# Tuning a nanobody against a DUF3572 protein, side chain by side chain

Our starting design was a nanobody (VHH), modelled against a DUF3572 domain-containing protein from an unclassified Loktanella.

The target sequence, possibly one domain of that protein: MTPEYAEIIALQALAHVVADQDLSAAFMGPNGLSAGDMRAGATDPAFLAALLEFLCQRDDWVMAFCDAHGHAYEVPMQARYSLPGNEEVSWT

The starting nanobody: EVQLQASGGGLVQAGGSLRLSCAASRSLLSIILMGWYRQAPGKQRELVASIDSDDTKQYPDSVKGRFAISRDNAENTVYLQMNSLKPEDTAVYYCNTIDRDLRQFWGQGTQVTVSS

Here is the predicted structure of the unmutated complex.
């Protein structure tokens, strides 16, 4: 998928995580993140990639997101590796 | 809070066109992502168009070249122009927004029915 489409998927995932108290606590707590950090992350490809990687840690999280937004279950991981600059990082 | 009002659906013959409108209760300048989704009976909801605050637009292959998303910030309205409609485009169409605080809002659906 294109980097622009991957960014759209990532923004949907970010909003999905923010809206779910269990997901937001699981992502934000261990990383020391504030609501402000989440908003700033919306324009940061590395942050969005980390969010998608977090979401993809569990099949039930991926399925809930994809069912809510009408995506095939492989889409969040494809987006993770299609974001700008992440292809080189994921190999190292 | 953002309220979204979708309209413009209806019955149309295959090959026809429709234009959907999604009026927002707040300024579109506070919105970072807007999208149109559709859901047919017994099927999962699917994204058919999106537009971000920079006017970057995306479409799945199933509608690319037939559907066009646009927005009018003065009217706080997002549009979906649907051309060359097919019976498989029959669905309830929903608009969706994500605001700067990362809150997601869904509009009420508008029915689109394409007869063969």
């Amino acid at each position: 998928m294109t980097p622009e489409y991957a960014e759209i998927i990532a923004l949907q995932a970010l909003a999905h995580v923010v809206a779910d108290q269990d997901l937001s606590a699981a992502f934000m707590g261990p990383n020391g993140l504030s609501a402000g950090d989440m908003r700033a992350g919306a324009t940061d490809p590395a942050f969005l990639a980390a969010l998608l990687e977090f979401l993809c840690q569990r099949d039930d999280w991926v399925m809930a997101f994809c069912d809510a937004h009408g995506h095939a279950y492989e889409v969040p991981m494809q987006a993770r590796y299609s974001l700008p600059g992440n292809e080189e990082v994921s190999w190292t | 809070e953002v309220q979204l009002q979708a309209s413009g659906g209806g019955l149309v013959q295959a090959g026809g066109s429709l234009r959907l409108s999604c009026a927002a209760s707040r300024s579109l300048l506070s919105i970072i992502l807007m999208g149109w989704y559709r859901q047919a009976p017994g099927k999962q909801r699917e994204l058919v168009a999106s537009i971000d605050s920079d006017d970057t637009k995306q479409y799945p292959d199933s509608v690319k070249g037939r559907f066009a998303i646009s927005r009018d910030n003065a009217e706080n309205t997002v549009y979906l122009q649907m051309n060359s409609l097919k019976p498989e485009d029959t669905a309830v169409y929903y608009c969706n927004t994500i605001d700067r605080d990362l809150r997601q809002f869904w509009g009420q659906g508008t029915q689109v029915t394409v007869s063969s």

Numbering runs sequentially along each chain, without an antibody scheme. Every structure and every effect on binding here came from computation, not experiment.

The nanobody lay across a mostly helical surface. Its CDR1 Leu33 and CDR2 Ser50 met the target's Ile8, while CDR2 Thr56 and Gln58 covered Glu4, with Gln58 also reaching Tyr5 and Ile8. Nearby, its Asp52 sat close to the target's like-charged Glu7. From CDR3, Ile98 rested on Gln12 and Ala15, Leu102 nestled among Leu14, Val18, Met38 and Arg39, and Gln104 hydrogen-bonded to His69. The framework joined in too: Tyr37, Gln44 and Arg45 hydrogen-bonded to the target's Gln12, Asp67 and Ala68 backbone, respectively, and Leu47 lay against Tyr5 and His71.

Each candidate was built from the best design so far, the parent, and compared with it. Mutations always refer to the nanobody.

## 1. Positions 33, 98 and 102

We checked Leu33 to Trp, Ile98 to Ser and Leu102 to Val in silico, and it looked like a large downgrade. The candidate could not be placed reliably, so only the old contacts can guide us. All three residues had made nonpolar contact with the target. Tryptophan may have crowded the target's Ile8, while the shorter serine and valine may have left gaps under CDR3.

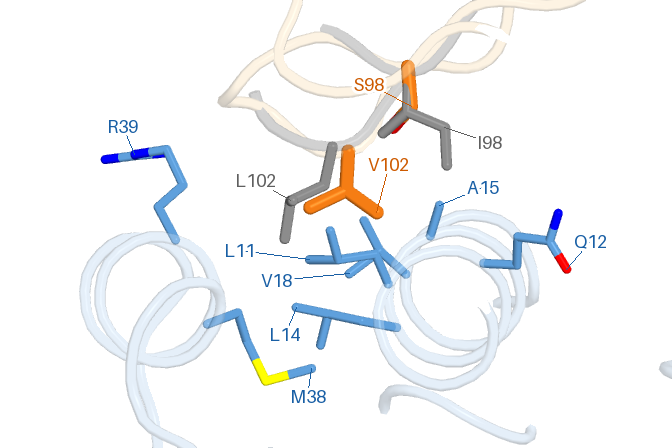
Leu102 to Val and Ile98 to Ser, laid onto the parent's pose near Gln12, Ala15 and Val18, with old side chains gray, new ones orange and target residues blue. Here and below, any dashes link polar atoms that lie close in one sampled model; the text follows the consensus of the predictions, so the two can differ.

## 2. Positions 33, 50 and 98

Next we looked at Leu33 to Tyr, Ser50 to Arg and Ile98 to Leu. The predicted call was much weaker binding, with no trustworthy pose. Tyrosine and arginine brought bulk and charge to the target's hydrophobic Ile8, and leucine changed the branching over Gln12 and Ala15. Any of these could have contributed.

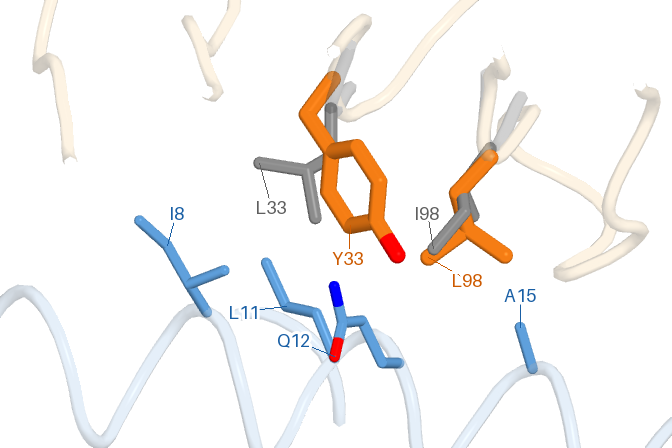
Ile98 to Leu and Leu33 to Tyr, laid onto the parent's pose beside Ile8, Gln12 and Ala15.

## 3. Positions 33, 50 and 102

With Leu33 to Glu, Ser50 to Leu and Leu102 to Arg, predicted affinity fell sharply. Again the placement was uncertain. Charges had replaced the leucines facing the target's Ile8 and its patch around Leu14, and burying a charge is costly. Arg102 might also have been repelled by the target's Arg39.

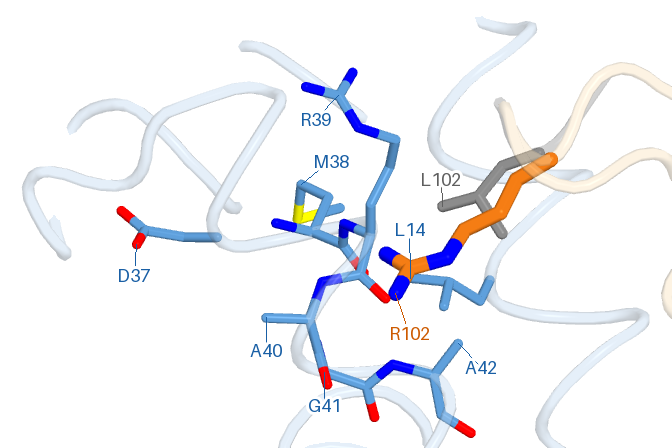
Leu102 to Arg, laid onto the parent's pose near Leu14, Met38 and Arg39.

## 4. Positions 32, 50 and 102

Against the parent, the candidate with Ile32 to Asn, Ser50 to Ala and Leu102 to Gly lost heavily on predicted affinity. It found no dependable pose. CDR1 Ile32 had only grazed the target's Leu11, and alanine was a modest change at 50. I suspect glycine, which removed the whole side chain lying between the target's Leu14, Val18, Met38 and Arg39.

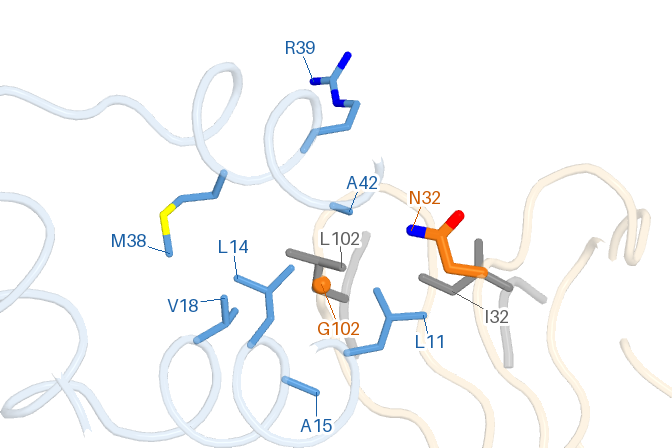
Leu102 to Gly and Ile32 to Asn, with Leu11, Leu14, Val18 and Met38.

## 5. Positions 102 and 104

In silico, Leu102 to Phe with Gln104 to Ile looked like a downgrade. Phe102 stayed in the same patch, adding the target's Ala15 and Ala42 but losing Met38. Ile104 leaned on Ala15 and, having no polar group, gave up the hydrogen bond to His69. The new nonpolar contacts apparently did not repay those losses.

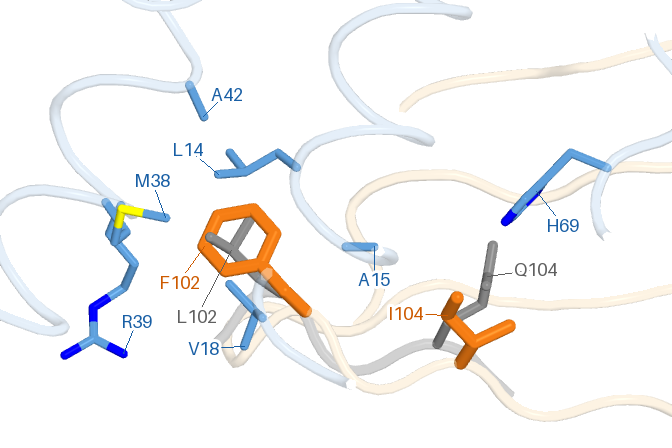
Leu102 to Phe and Gln104 to Ile, with Ala15, Met38, Ala42 and His69.

## 6. Positions 101, 102 and 104

For Asp101 to Tyr, Leu102 to Ile and Gln104 to Tyr, the prediction was greatly reduced binding. No reliable complex emerged. These CDR3 mutations removed an acid that had brushed the target's Arg39, reshaped the side chain facing Leu14, and put a large ring where glutamine had bonded to His69.

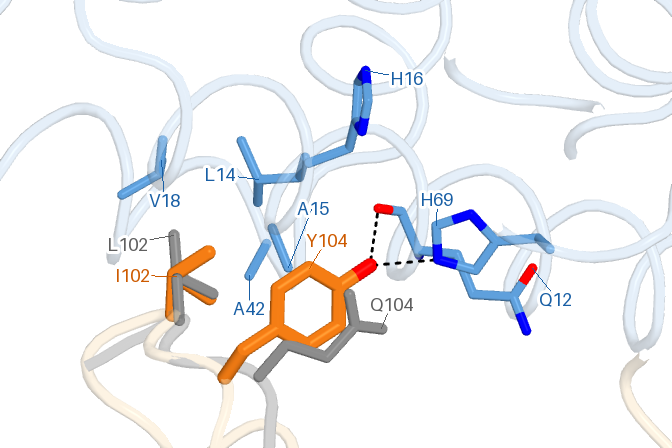
Leu102 to Ile and Gln104 to Tyr, with Leu14, Val18 and His69.

## 7. Positions 33, 102 and 104

As a result of Leu33 to Phe, Leu102 to Tyr and Gln104 to Leu, computed affinity dropped steeply. The pose was too uncertain to read. Rings may have fitted the two leucine sites poorly, and the Leu104 side chain could not hydrogen-bond to the target's His69. The starting design remained the parent.

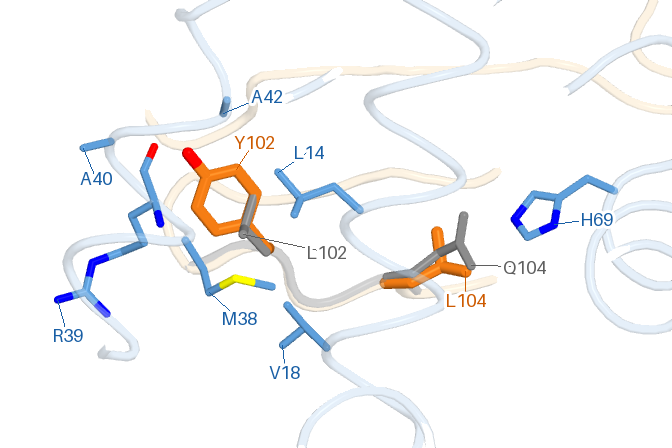
Leu102 to Tyr and Gln104 to Leu, laid onto the parent's pose near Val18, Arg39 and His69.

## 8. Positions 34 and 104

Against the parent, the candidate with Met34 to Ala and Gln104 to Glu won on predicted affinity. Glu104 kept the hydrogen bond to the target's His69 and now also rested against that residue. A carboxylate is a good acceptor for histidine, which could explain the gain. Position 34 in CDR1 made no lasting target contact either way, though an indirect effect was possible. Elsewhere, Thr56 slipped off the target's Glu4. Both mutations were carried forward.

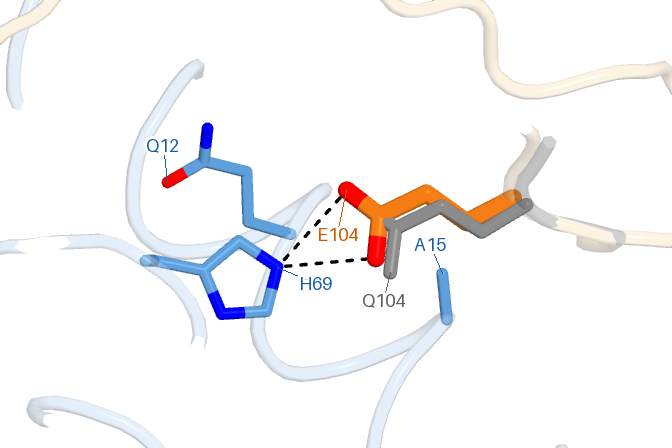
Gln104 to Glu, with Gln12, Ala15 and His69.

## 9. Positions 30, 34 and 104

We checked Ser30 to Asn, Ala34 to Met and Glu104 to Asp, and the model showed a large downgrade. Neither CDR1 position held the target before or after. Asp104 kept the charge but lost its hold on the target's His69. Aspartate is one carbon shorter than glutamate, so reach probably mattered.

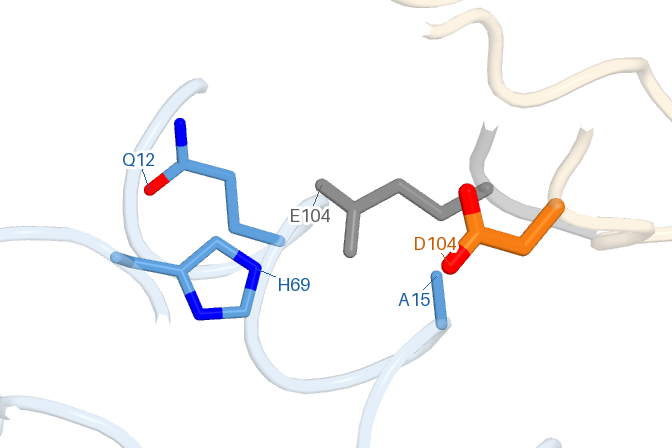
Glu104 to Asp, with Gln12, Ala15 and His69.

## 10. Positions 98 and 101

We then looked at Ile98 to Ala with Asp101 to Asn. The predicted call was far weaker binding. Where isoleucine had covered the target's Gln12 and Ala15, alanine only skimmed Ala15, probably leaving a gap. Asn101 brushed Val18 and Arg39, but without a charge to complement the arginine. Thr56 regained the target's Glu4, while Gln58 lost it and Leu47 left Tyr5.

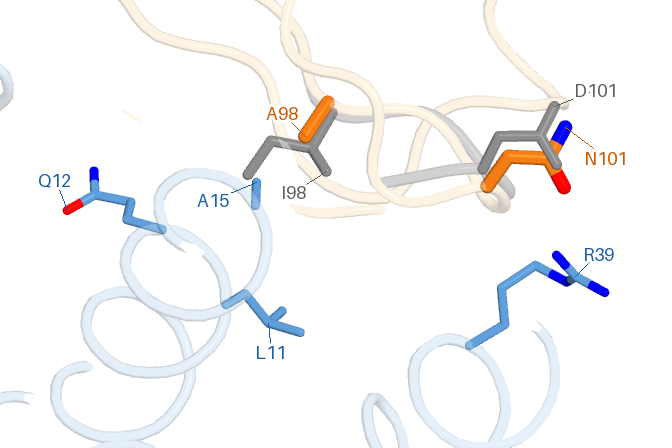
Ile98 to Ala and Asp101 to Asn, with Gln12, Ala15 and Arg39.

## 11. Positions 32, 59 and 102

Following Ile32 to Leu, Tyr59 to Val and Leu102 to Tyr, expected affinity decreased. Position 32 stayed marginal, and CDR2 position 59 had no regular target contact. Tyr102 reached the target's Ala42 and hydrogen-bonded to the backbone of Arg39, but abandoned Val18 and Met38. That may have been a poor trade.

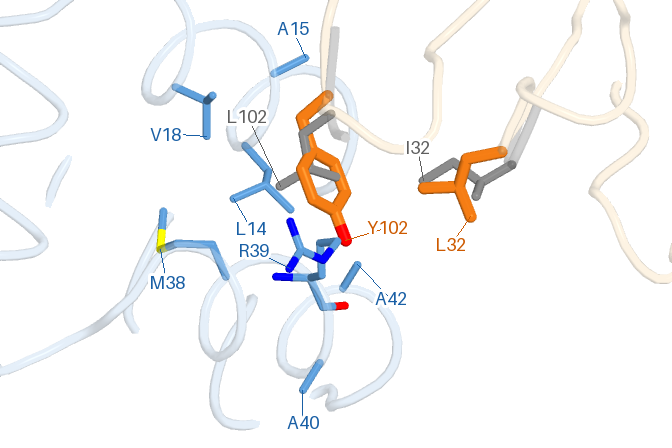
Leu102 to Tyr and Ile32 to Leu, with Val18, Met38, Arg39 and Ala42.

## 12. Positions 52, 56 and 58

The candidate with Asp52 to Thr, Thr56 to Asn and Gln58 to Glu beat the parent on predicted affinity. In that parent, neither 52 nor 56 had held the target steadily. Now Thr52 met Ile8, and Asn56 lay against Glu4 and hydrogen-bonded to its backbone. Position 58 exchanged Glu4 for Tyr5 while keeping Ile8.

Elsewhere, Leu33 gained the target's Gln12, Arg45 recovered its bond to the Ala68 backbone, and Leu47 lost Tyr5. Removing an acid near the target's Glu7 may also have helped, but the credit belonged to the three mutations together. All were carried forward.

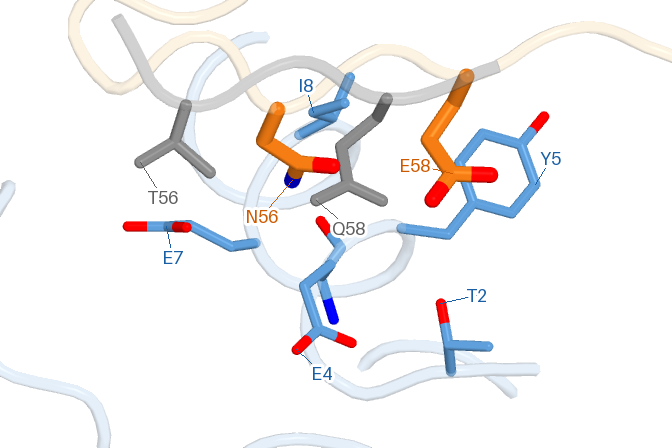
Gln58 to Glu and Thr56 to Asn, with Glu4, Tyr5 and Ile8.

## 13. Positions 32, 33 and 52

Checked in silico, Ile32 to Arg, Leu33 to Phe and Thr52 to Ser looked like a severe downgrade. Arg32 did engage the target, at Leu11, Ala42 and the Arg39 backbone, and Ile98 gained Leu11. But Phe33 lost Gln12, and Ser52, lacking threonine's methyl group, lost Ile8. Ser50 also left Ile8, and Leu102 left Arg39. The new contacts seemed to come at the expense of the existing fit.

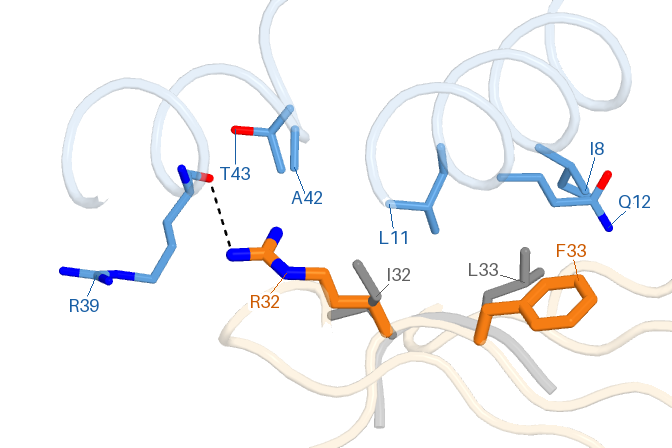
Leu33 to Phe and Ile32 to Arg, with Ile8, Leu11, Gln12 and Arg39.

## 14. Positions 29, 54 and 56

For Leu29 to Asp, Asp54 to Arg and Asn56 to Val, the predicted call was essentially unchanged binding. CDR1 position 29 stayed out of the interface. In CDR2, Arg54 formed a new salt bridge with the target's Glu7, while Val56 still touched Glu4 but lost the backbone hydrogen bond. Perhaps gain and loss cancelled. We kept the parent.

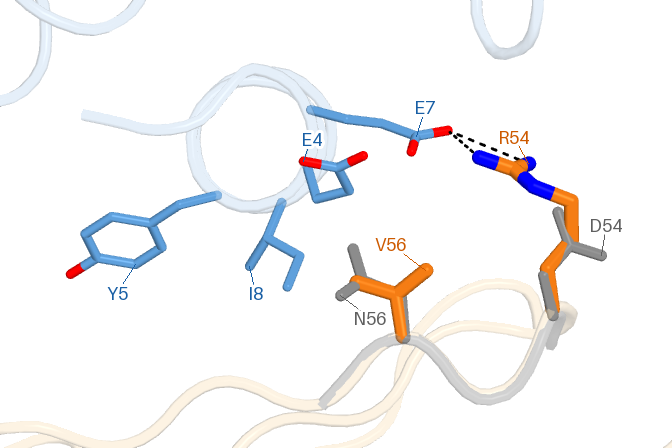
Asn56 to Val and Asp54 to Arg, with Glu4 and Glu7.

## 15. Positions 50, 52 and 58

As a result of Ser50 to Phe, Thr52 to Leu and Glu58 to Tyr, predicted affinity increased. All three still met the target's Ile8, now with larger, more hydrophobic side chains. Leu52 also reached Glu7, and Tyr58 kept Tyr5. Leu33 moved from the target's Gln12 to Leu11, and Tyr37 gained a hydrogen bond to the His69 backbone. Better burial of Ile8 was a plausible reason for their joint gain. This candidate became the parent.

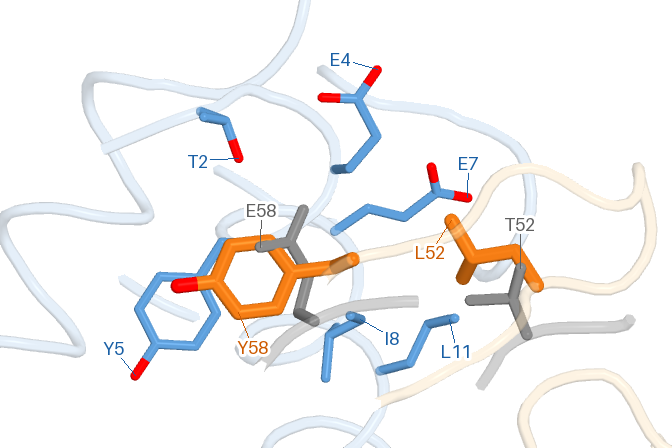
Glu58 to Tyr and Thr52 to Leu, with Tyr5, Glu7 and Ile8.

## 16. Positions 100 and 102

Against that parent, the candidate with Arg100 to Ile and Leu102 to Tyr lost badly on computed affinity. CDR3 position 100 only grazed the target's Arg39, before and after. Tyr102 kept all of leucine's partners, added Ala15 and Ala42, and hydrogen-bonded to the backbone at Met38, Arg39 and Ala42. The contacts did not explain this loss.

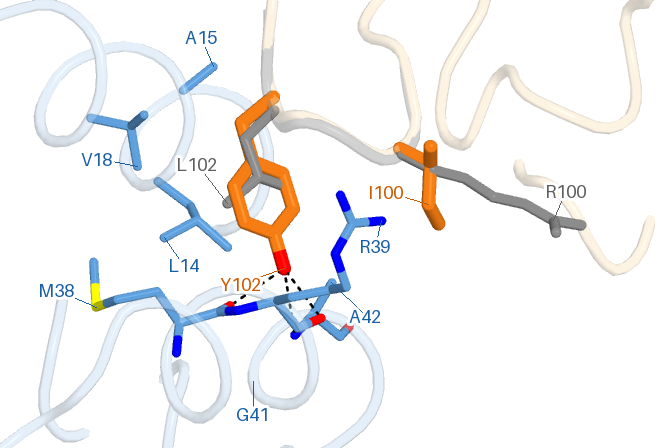
Leu102 to Tyr and Arg100 to Ile, with Val18, Met38, Arg39 and Ala42.

## 17. Positions 32, 33 and 50

We checked Ile32 to Leu, Leu33 to Val and Phe50 to Gln in silico, and it looked like a major downgrade. Position 32 remained peripheral. The shorter Val33 lost the target's Ile8 and scarcely reached Leu11, while Gln50 still met Ile8 but with a polar side chain. Tyr37 came away from the target's His69, and Leu52 from Glu7. Thinning the hydrophobic cluster apparently loosened its surroundings too.

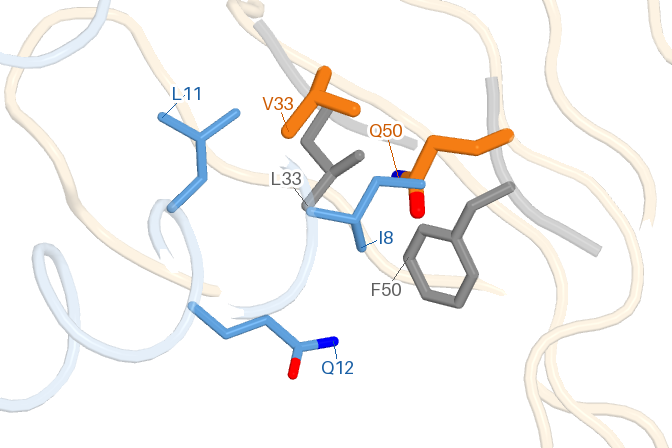
Leu33 to Val and Phe50 to Gln, with Ile8, Leu11 and Gln12.

## 18. Positions 50 and 58

We looked at Phe50 to Asp with Tyr58 to Val, and binding was predicted to fall a long way. Both kept their partners, and Val58 even added the target's Glu4. But two rings were gone, and a charge now sat against Ile8, probably at a cost in desolvation. Leu33 also lost the target's Leu11, and Tyr37 again lost His69.

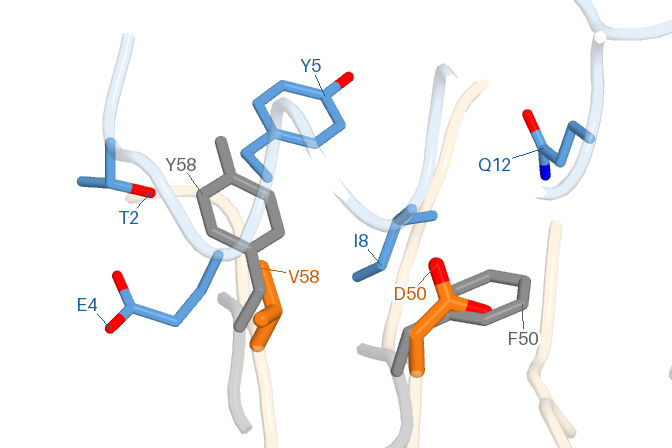
Tyr58 to Val and Phe50 to Asp, with Glu4, Tyr5 and Ile8.

## 19. Positions 52, 58 and 104

With Leu52 to Gln, Tyr58 to Met and Glu104 to Gln, modelled affinity decreased sharply. Gln52 added the target's Leu11, and Met58 retained Tyr5 and Ile8. Gln104 kept its hydrogen bond to His69 but no longer rested against it. Tyr37 lost its bond to the His69 backbone, although Leu47 gained His71 and Asp101 formed a salt bridge with Arg39. A more polar cover over Ile8 and a looser hold on His69 may have outweighed those additions.

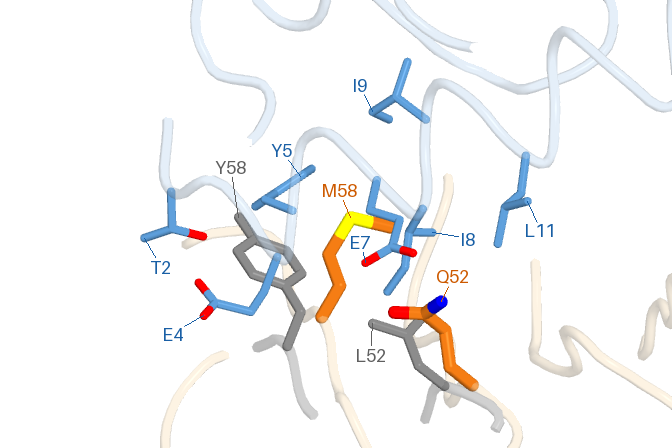
Leu52 to Gln and Tyr58 to Met, with Tyr5, Glu7, Ile8 and Leu11.

## Where we ended up

The best design was candidate 15, with a confidently modelled interface and far better predicted binding than the start. It carried Met34 to Ala, Ser50 to Phe, Asp52 to Leu, Thr56 to Asn, Gln58 to Tyr and Gln104 to Glu.

Its sequence: EVQLQASGGGLVQAGGSLRLSCAASRSLLSIILAGWYRQAPGKQRELVAFILSDDNKYYPDSVKGRFAISRDNAENTVYLQMNSLKPEDTAVYYCNTIDRDLREFWGQGTQVTVSS

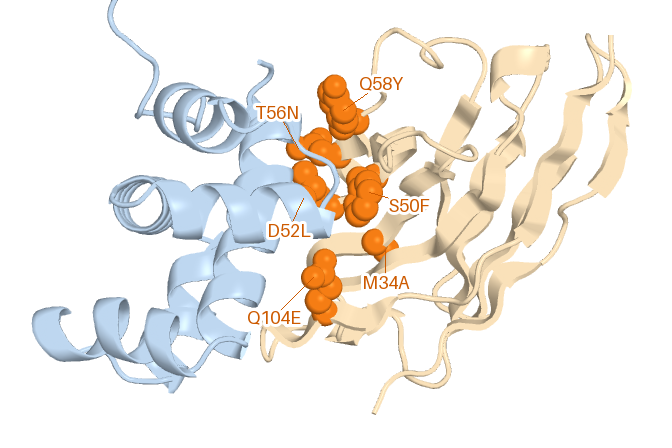
The whole final complex, with the target pale blue, the nanobody pale orange and the side chains that differ from the start as orange spheres.

So what does this target want? Every mutation came with others, so these are patterns in the predictions, which favor three things.

First, they favor hydrophobic cover around the target's Ile8, supplied by the nanobody's Leu33, Phe50, Leu52 and Tyr58, with Asn56 against Glu4 at the edge. Second, they favor medium-sized aliphatic side chains in CDR3: Ile98 over the target's Gln12 and Ala15, and Leu102 among Leu14, Val18, Met38 and Arg39. Third, they favor a hydrogen-bonding side chain at 104 long enough to reach the target's His69, preferably glutamate, alongside framework Tyr37 bonding to Gln12 and the His69 backbone.

They argue against charge at 33, 50 or 102, and against short or nonpolar side chains at 104. Every candidate that replaced Leu33, Ile98 or Leu102 was predicted to bind worse, even when it gained hydrogen bonds, so the predictions favor keeping those three in place.